# Nanobody mutations at the YjcQ interface

The starting design is a 126-residue nanobody that meets the YjcQ protein with both its CDR loops and its framework.

YjcQ target: MVDIQLTKDADALICLLYKQYCAKLKDGVPKSQAKMFGSSEDIHQTIAPKWSFENVDETCRELHRAGLIECRYGDDIVWFVQLSDLGVIYMENRFKEGLKSVLEYLNKIRNVLPI

Starting nanobody: EVQLVESGGGVVQPGGSLRLSCAASGFTLSGYHTYWYRQAAGIERELIASIIASGAIIYVDSVKGRFTISRDNSENTMYLQMNSLRAEDTGLYYCARDIQPPYGESPYYSDDFGYWGQGTLVTVSS

The two are predicted to dock like this:
Amino acid sequence: MVDIQLTKDADALICLLYKQYCAKLKDGVPKSQAKMFGSSEDIHQTIAPKWSFENVDETCRELHRAGLIECRYGDDIVWFVQLSDLGVIYMENRFKEGLKSVLEYLNKIRNVLPI
Amino acid sequence: EVQLVESGGGVVQPGGSLRLSCAASGFTLSGYHTYWYRQAAGIERELIASIIASGAIIYVDSVKGRFTISRDNSENTMYLQMNSLRAEDTGLYYCARDIQPPYGESPYYSDDFGYWGQGTLVTVSS
Repeated sequence: MVDIQLTKDADALICLLYKQYCAKLKDGVPKSQAKMFGSSEDIHQTIAPKWSFENVDETCRELHRAGLIECRYGDDIVWFVQLSDLGVIYMENRFKEGLKSVLEYLNKIRNVLPI
Repeated sequence: EVQLVESGGGVVQPGGSLRLSCAASGFTLSGYHTYWYRQAAGIERELIASIIASGAIIYVDSVKGRFTISRDNSENTMYLQMNSLRAEDTGLYYCARDIQPPYGESPYYSDDFGYWGQGTLVTVSS
């Protein structure tokens, strides 16, 4: 009964964030740190550089409205972005094999990725 | 000041029911993502159910079909109806709120990563 619906851009971004989360966990980064992604400016520069900053920032806000990330708003950007507990559960249920599953999906949608 | 106060915990037999309440003050529940968590002895606190600000309701698999989360906006109170209780459901139950309203600007900067109630104890035993 999970009823979260995302735009194509939001789906792409949450999958990219989750990929990095899974990769950090495999590298031994603690879960509390692996969930953290900084600001929408940081995400634009390091995760979604092919999108405009405005699209990255708005897509983060969509993910927050969906409950998949935690964050704060201020100074016209999004701060302290991290995967929420709900976001982790949602992505774990969607990608049962973790990093392998999400990489397979990202390959399927590669034509809409902001990388 | 933001407060969340849980109530309705108690001792109940397996298969029994309890209804928990989370009374909120200092903010409007419907403007935020809100959650029920539980914590058994020696285990990390776990998310069990949520109402996000849009009104969508999400449960974790372990409680689906047994627990029902709801909200009464006129009373600014969130509820958790727990049916078919099992020994594994024993623990402290907390309600919680996200720091950031989804549609608002919040300049307030806090050391907390969220707002939590004090918890209400649920014990399922014969």

Numbering is sequential along each chain, with no antibody scheme applied. The binder's framework residues Y37, L47 and V60, together with I58 in CDR2, cover the target helix carrying D85, L86 and I89. Binder H33 and I52 sit around target H64 to G67, at the end of another helix, and CDR3 reaches from there to the target strand bearing R72 and Y73. Every structure and outcome here is a computed prediction, untested by experiment.

Each round mutates the parent sequence, meaning the best binder so far.

## 1. I58M and Q100V

Binder I58 rests on target L86, while Q100 nestles against target H64, C71, R72 and Y73, hydrogen bonding with H64 and the Y73 backbone. Predicted binding after I58M and Q100V is weaker, so the parent stays. The variant cannot be placed reliably. Valine's lack of an amide may be responsible, but the mutations are not tested separately.

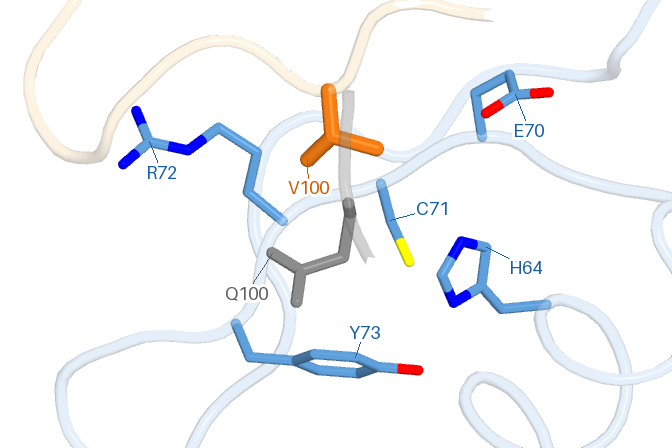
Q100V beside target H64, C71, R72 and Y73, with the old side chain gray, the new one orange and target residues blue. The close-ups each come from a single predicted structure, whose polar contacts are dashed; the discussion ignores those that don't recur across predictions.

## 2. Y108F

Binder Y108, in CDR3, only grazes target R72. For Y108F, computed binding is higher, and this becomes the parent sequence. F108 brushes target R72 and Y73, while binder D98 now lies near the similarly charged target E70. Shedding the hydroxyl may help the loop settle, though these contacts do not really explain the gain.

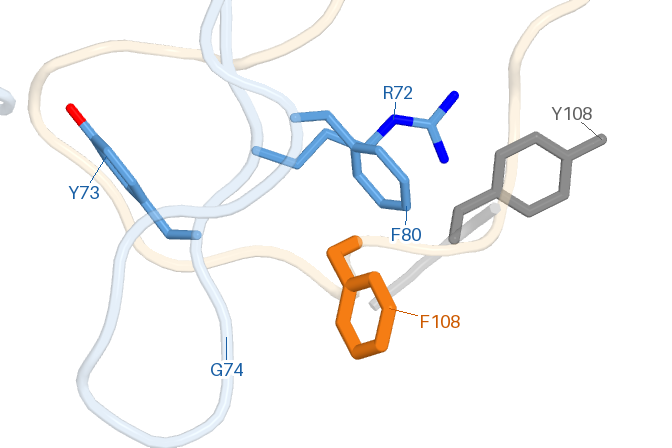
Y108F near target R72, Y73, G74 and F80, with the old binder overlaid on the new pose.

## 3. P101W

Binder P101 makes light contact with target H64 and Y73. P101W is predicted to impair binding severely, and no dependable pose emerges. Proline may be shaping CDR3 here, a job that bulky tryptophan would do poorly.

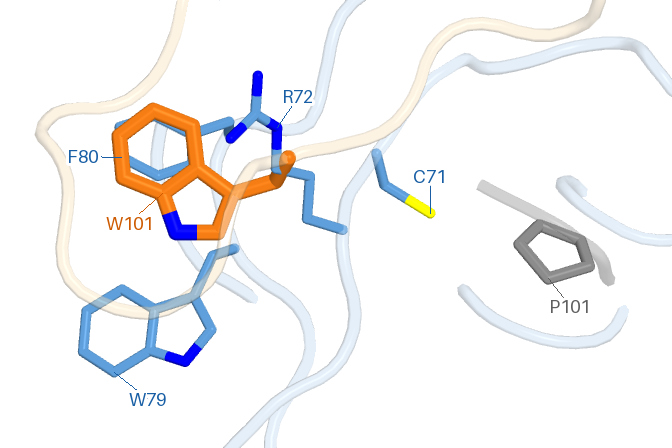
P101W overlaid on the parent's pose, near target C71, R72, W79 and F80.

## 4. P102D

Binder P102 lies against target H64 and R65, and its backbone hydrogen bonds to target Y73. The modelled effect of P102D is greatly reduced engagement, with the new contacts uncertain. An acid near arginine sounds attractive, but proline's ring and restricted backbone probably matter more.

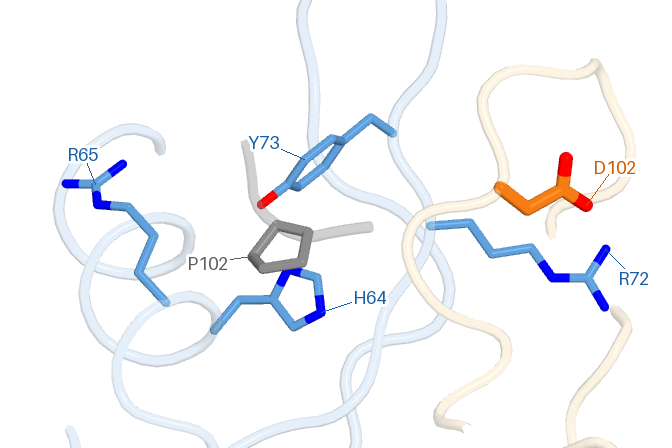
P102D overlaid on the parent's pose, beside target H64, R65, R72 and Y73.

## 5. Q100F and Y103E

Binder Q100 links target H64 and Y73 through hydrogen bonds, and binder Y103 leans on target R65. Together, Q100F and Y103E are predicted to be highly unfavorable for binding. The placement is unreliable, and losing the amide, the tyrosine ring or both could be the cause.

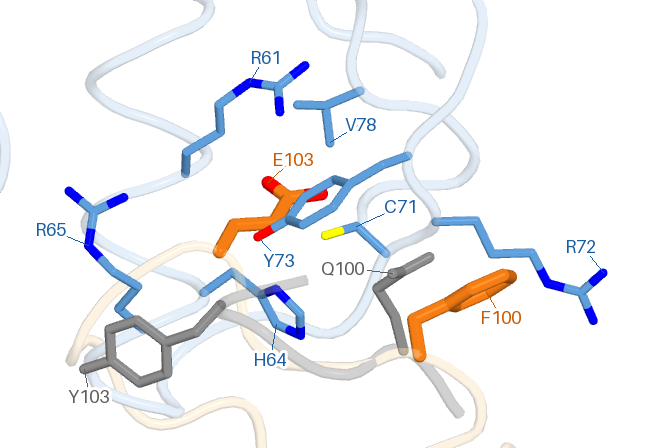
Q100F and Y103E overlaid on the parent's pose, among target R61, H64, R65, R72 and Y73.

## 6. Y59L and D98N

Binder Y59, in CDR2, skims target M1. In CDR3, D98 hydrogen bonds to target H64 and sits close to target E70. After Y59L and D98N, the binder is expected to hold on more tightly than its parent, and both carry forward.

L59 still skims M1, and N98 keeps the bond to H64 without putting a negative charge beside E70. Relief of that repulsion is a plausible explanation, although neither mutation can be credited alone.

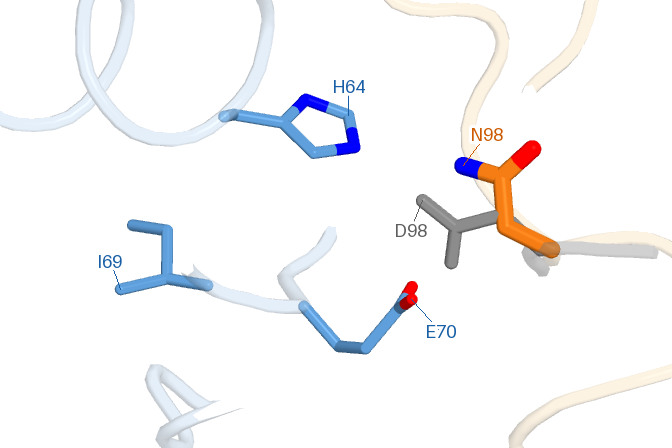
D98N beside target H64, I69 and E70.

## 7. S106R

Binder S106 has only a glancing contact with target Y73. Predicted binding after S106R is much weaker, with no trustworthy pose. Arginine may be too large for this part of CDR3, or its charge may be unwelcome on an arginine-rich target surface.

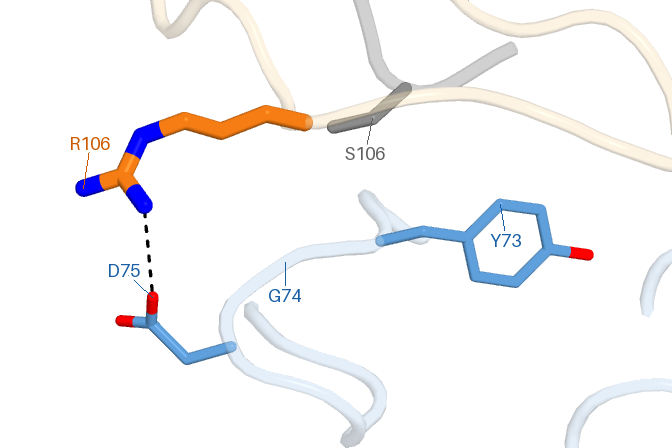
S106R near target Y73, G74 and D75.

## 8. D111Y

Binder D111 makes no consistent contact with the target. For D111Y, computed binding is far lower, and the docking becomes uncertain. Direct contacts offer no explanation, so perhaps the aspartate supports the shape of CDR3.

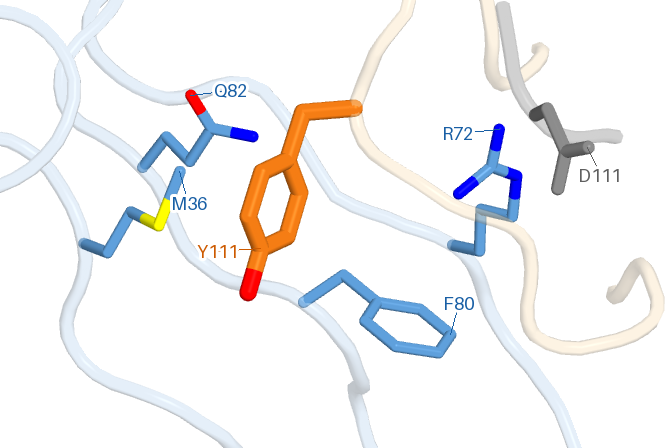
D111Y overlaid on the parent's pose, near target M36, R72, F80 and Q82.

## 9. Q100I

Binder Q100 fits against target H64, R72 and Y73, with its side chain bonded to the Y73 backbone. Q100I is predicted to damage binding badly, and the new contacts cannot be read with confidence. Isoleucine has no side-chain group to make that bond, which is a likely cause.

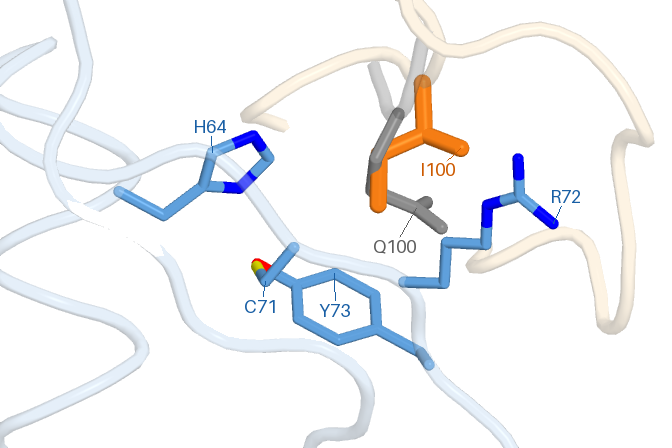
Q100I beside target H64, C71, R72 and Y73.

## 10. Q100K

The parent still has Q100 joining target H64 to Y73, and Q100K swaps in a long, charged side chain. Modelled engagement falls sharply, leaving no clear pose. Lysine can donate hydrogen bonds, but it probably has the wrong geometry, and it brings positive charge near target R72.

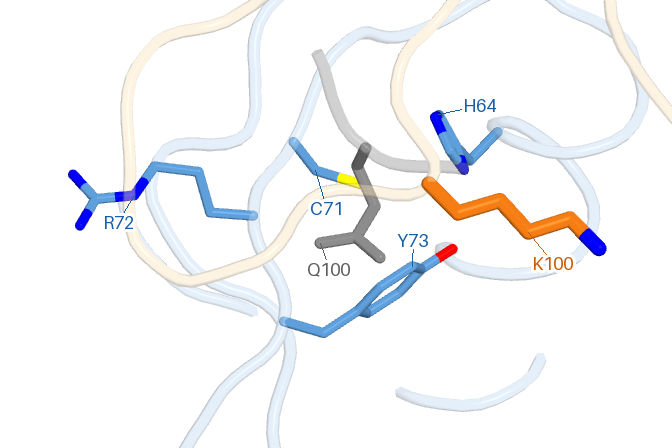
Q100K beside target H64, C71, R72 and Y73.

## 11. Y103D

Binder Y103 lies against target R65 on the helix. Y103D is strongly unfavorable for predicted binding, and the variant has no settled position. This suggests that R65 is better served by a broad aromatic ring than by a short acid, despite the opposite charges.

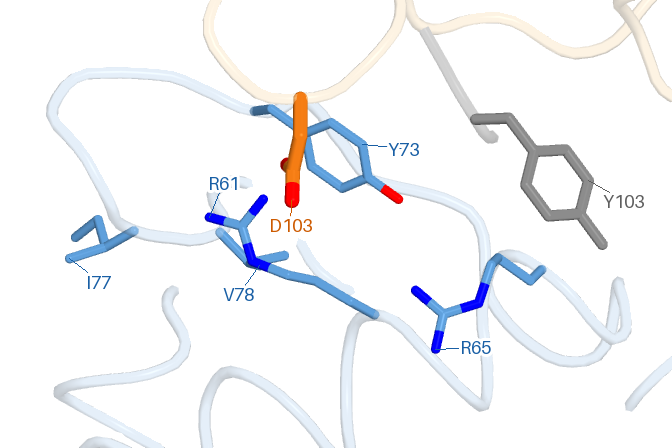
Y103D overlaid on the parent's pose, near target R61, R65 and Y73.

## 12. Y109L

Binder Y109 touches target F80 in the starting design but has no persistent target contact in the current parent. After Y109L, the binder is expected to hold on far more loosely. L109 also finds no stable partner, and binder I99 loses its contact with target R72. The tyrosine may therefore brace the loop so that other residues can reach the strand.

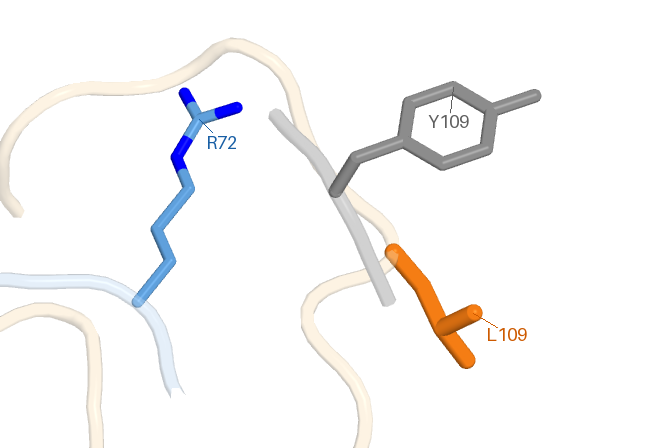
Y109L shown with target R72.

## 13. Q100L

Q100L replaces the binder's glutamine, hydrogen bonded to target H64 and Y73, with a nonpolar residue of similar size. Predicted binding afterward is much weaker, and the pose is unresolved. Taken with the other variants at this position, that points to a need for the neutral amide itself.

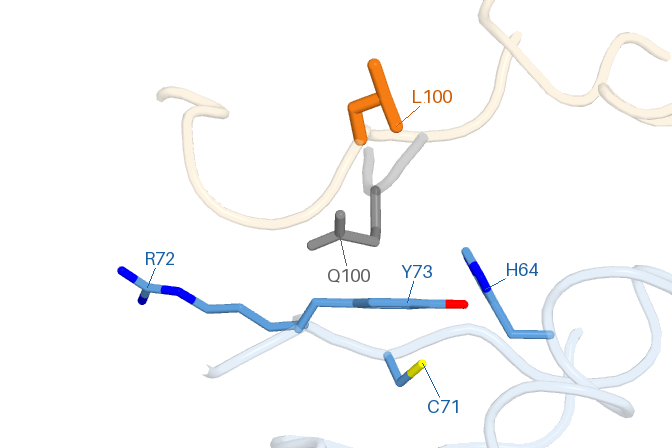
Q100L beside target H64, C71, R72 and Y73.

## 14. G104D

Binder G104 sits at the edge of the interface, just reaching target Y73. For G104D, computed binding is higher, and the mutation joins the parent sequence. D104 touches Y73 just as lightly, so no new direct contact accounts for the gain. Aspartate might restrain the loop or complement the target's arginines from a distance.

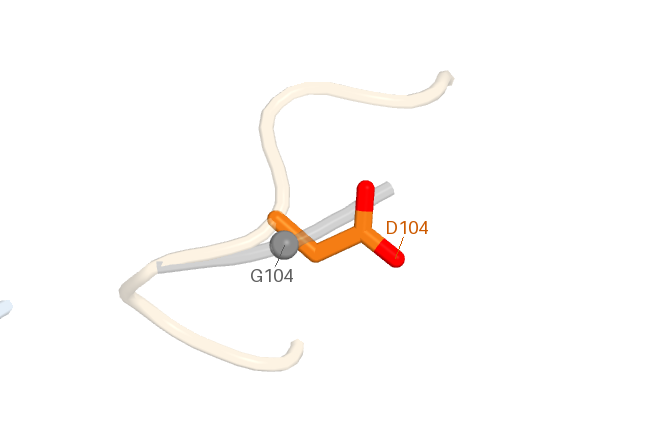
G104D, with no target residue close enough to be drawn.

## 15. E105I

Binder E105 forms a salt bridge with target R61 and rests against target Y73. E105I is predicted to impair binding greatly, with no reliable placement. Isoleucine could offer nonpolar surface to the ring but cannot pair with arginine, so the missing charge is the likely problem.

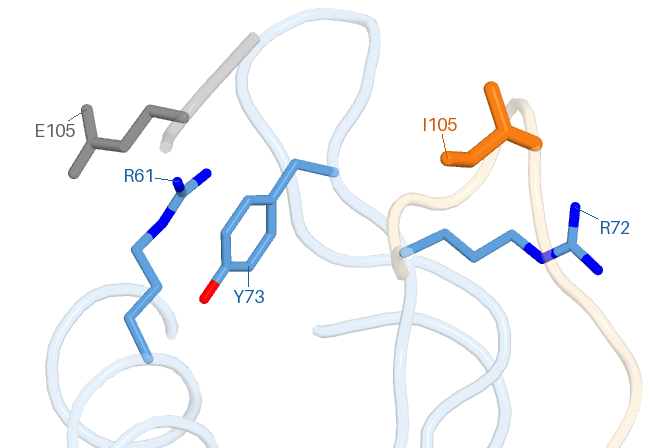
E105I overlaid on the parent's pose, beside target R61, R72 and Y73.

## 16. P102T

Binder P102 contacts target H64 and R65 and makes a backbone hydrogen bond to target Y73. With P102T, modelled engagement is heavily reduced. T102 keeps R65 but loses the H64 contact and the Y73 bond, and binder I99 comes off target R72. As with aspartate here, removing proline probably disturbs the loop's shape.

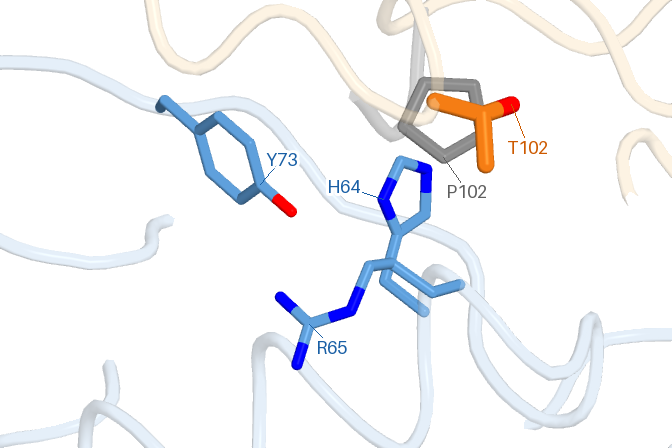
P102T beside target H64, R65 and Y73.

## 17. H33I and I52V

Binder H33, in CDR1, hydrogen bonds to the backbone of target H64 and touches target R65 and G67. Binder I52, in CDR2, covers target A66. H33I with I52V is predicted to be very unfavorable for binding, and no convincing pose results. Isoleucine cannot reproduce histidine's hydrogen bond and valine has less reach, so either change could contribute.

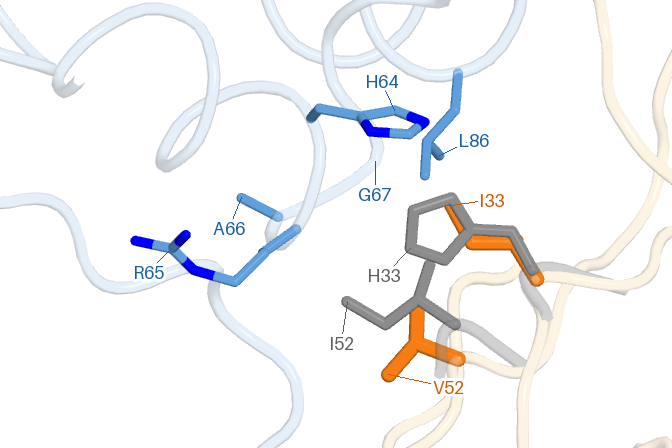
H33I and I52V overlaid on the parent's pose, near target H64, R65, A66 and G67.

## The best design and what YjcQ wants

The best design carries Y59L, D98N, G104D and Y108F. Its predicted binding is far stronger than the starting design's, and its interface is modelled with confidence.

Final nanobody: EVQLVESGGGVVQPGGSLRLSCAASGFTLSGYHTYWYRQAAGIERELIASIIASGAIILVDSVKGRFTISRDNSENTMYLQMNSLRAEDTGLYYCARNIQPPYDESPFYSDDFGYWGQGTLVTVSS

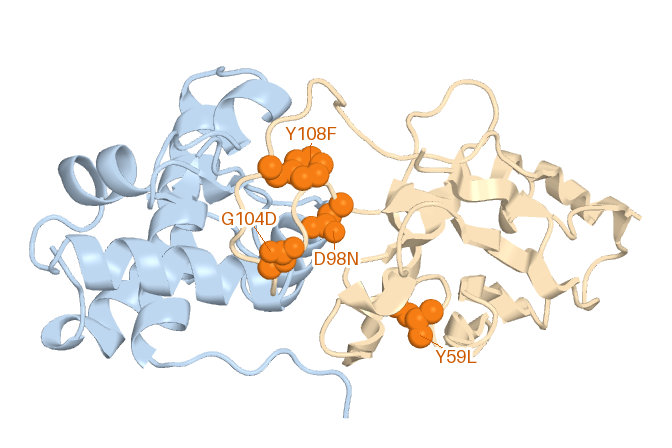
The whole final complex, with the target pale blue, the binder pale orange and side chains that differ from the start as orange spheres.

The predictions favor a CDR3 that spans the target's helix and strand. On the binder, that means glutamine at 100 to bond with the target Y73 backbone, proline at 102 against target H64 and R65, an aromatic ring at 103 on R65, and an acid at 105 for target R61. The backbone contributes too: in the final complex, binder F108 bonds to the Y73 backbone, and the backbones of binder S110 and D112 bond to target R72.

Outside CDR3, binder H33, Y35 and Y37 hydrogen bond to target H64, E70 and D85, respectively. Nonpolar binder residues L47, I52 and I58 cover target A66, L86 and I89, though none of these binder positions is tested alone.

The predictions also favor phenylalanine at binder position 108, aspartate at 104, and a neutral amide at 98 in combination with leucine at 59. They disfavor nonpolar or positive replacements for Q100, aspartate at 102 or 103, and arginine at 106. Binder P101, Y109 and D111 look best left alone: they make little or no direct contact, yet the replacement tried at each carries a large predicted cost.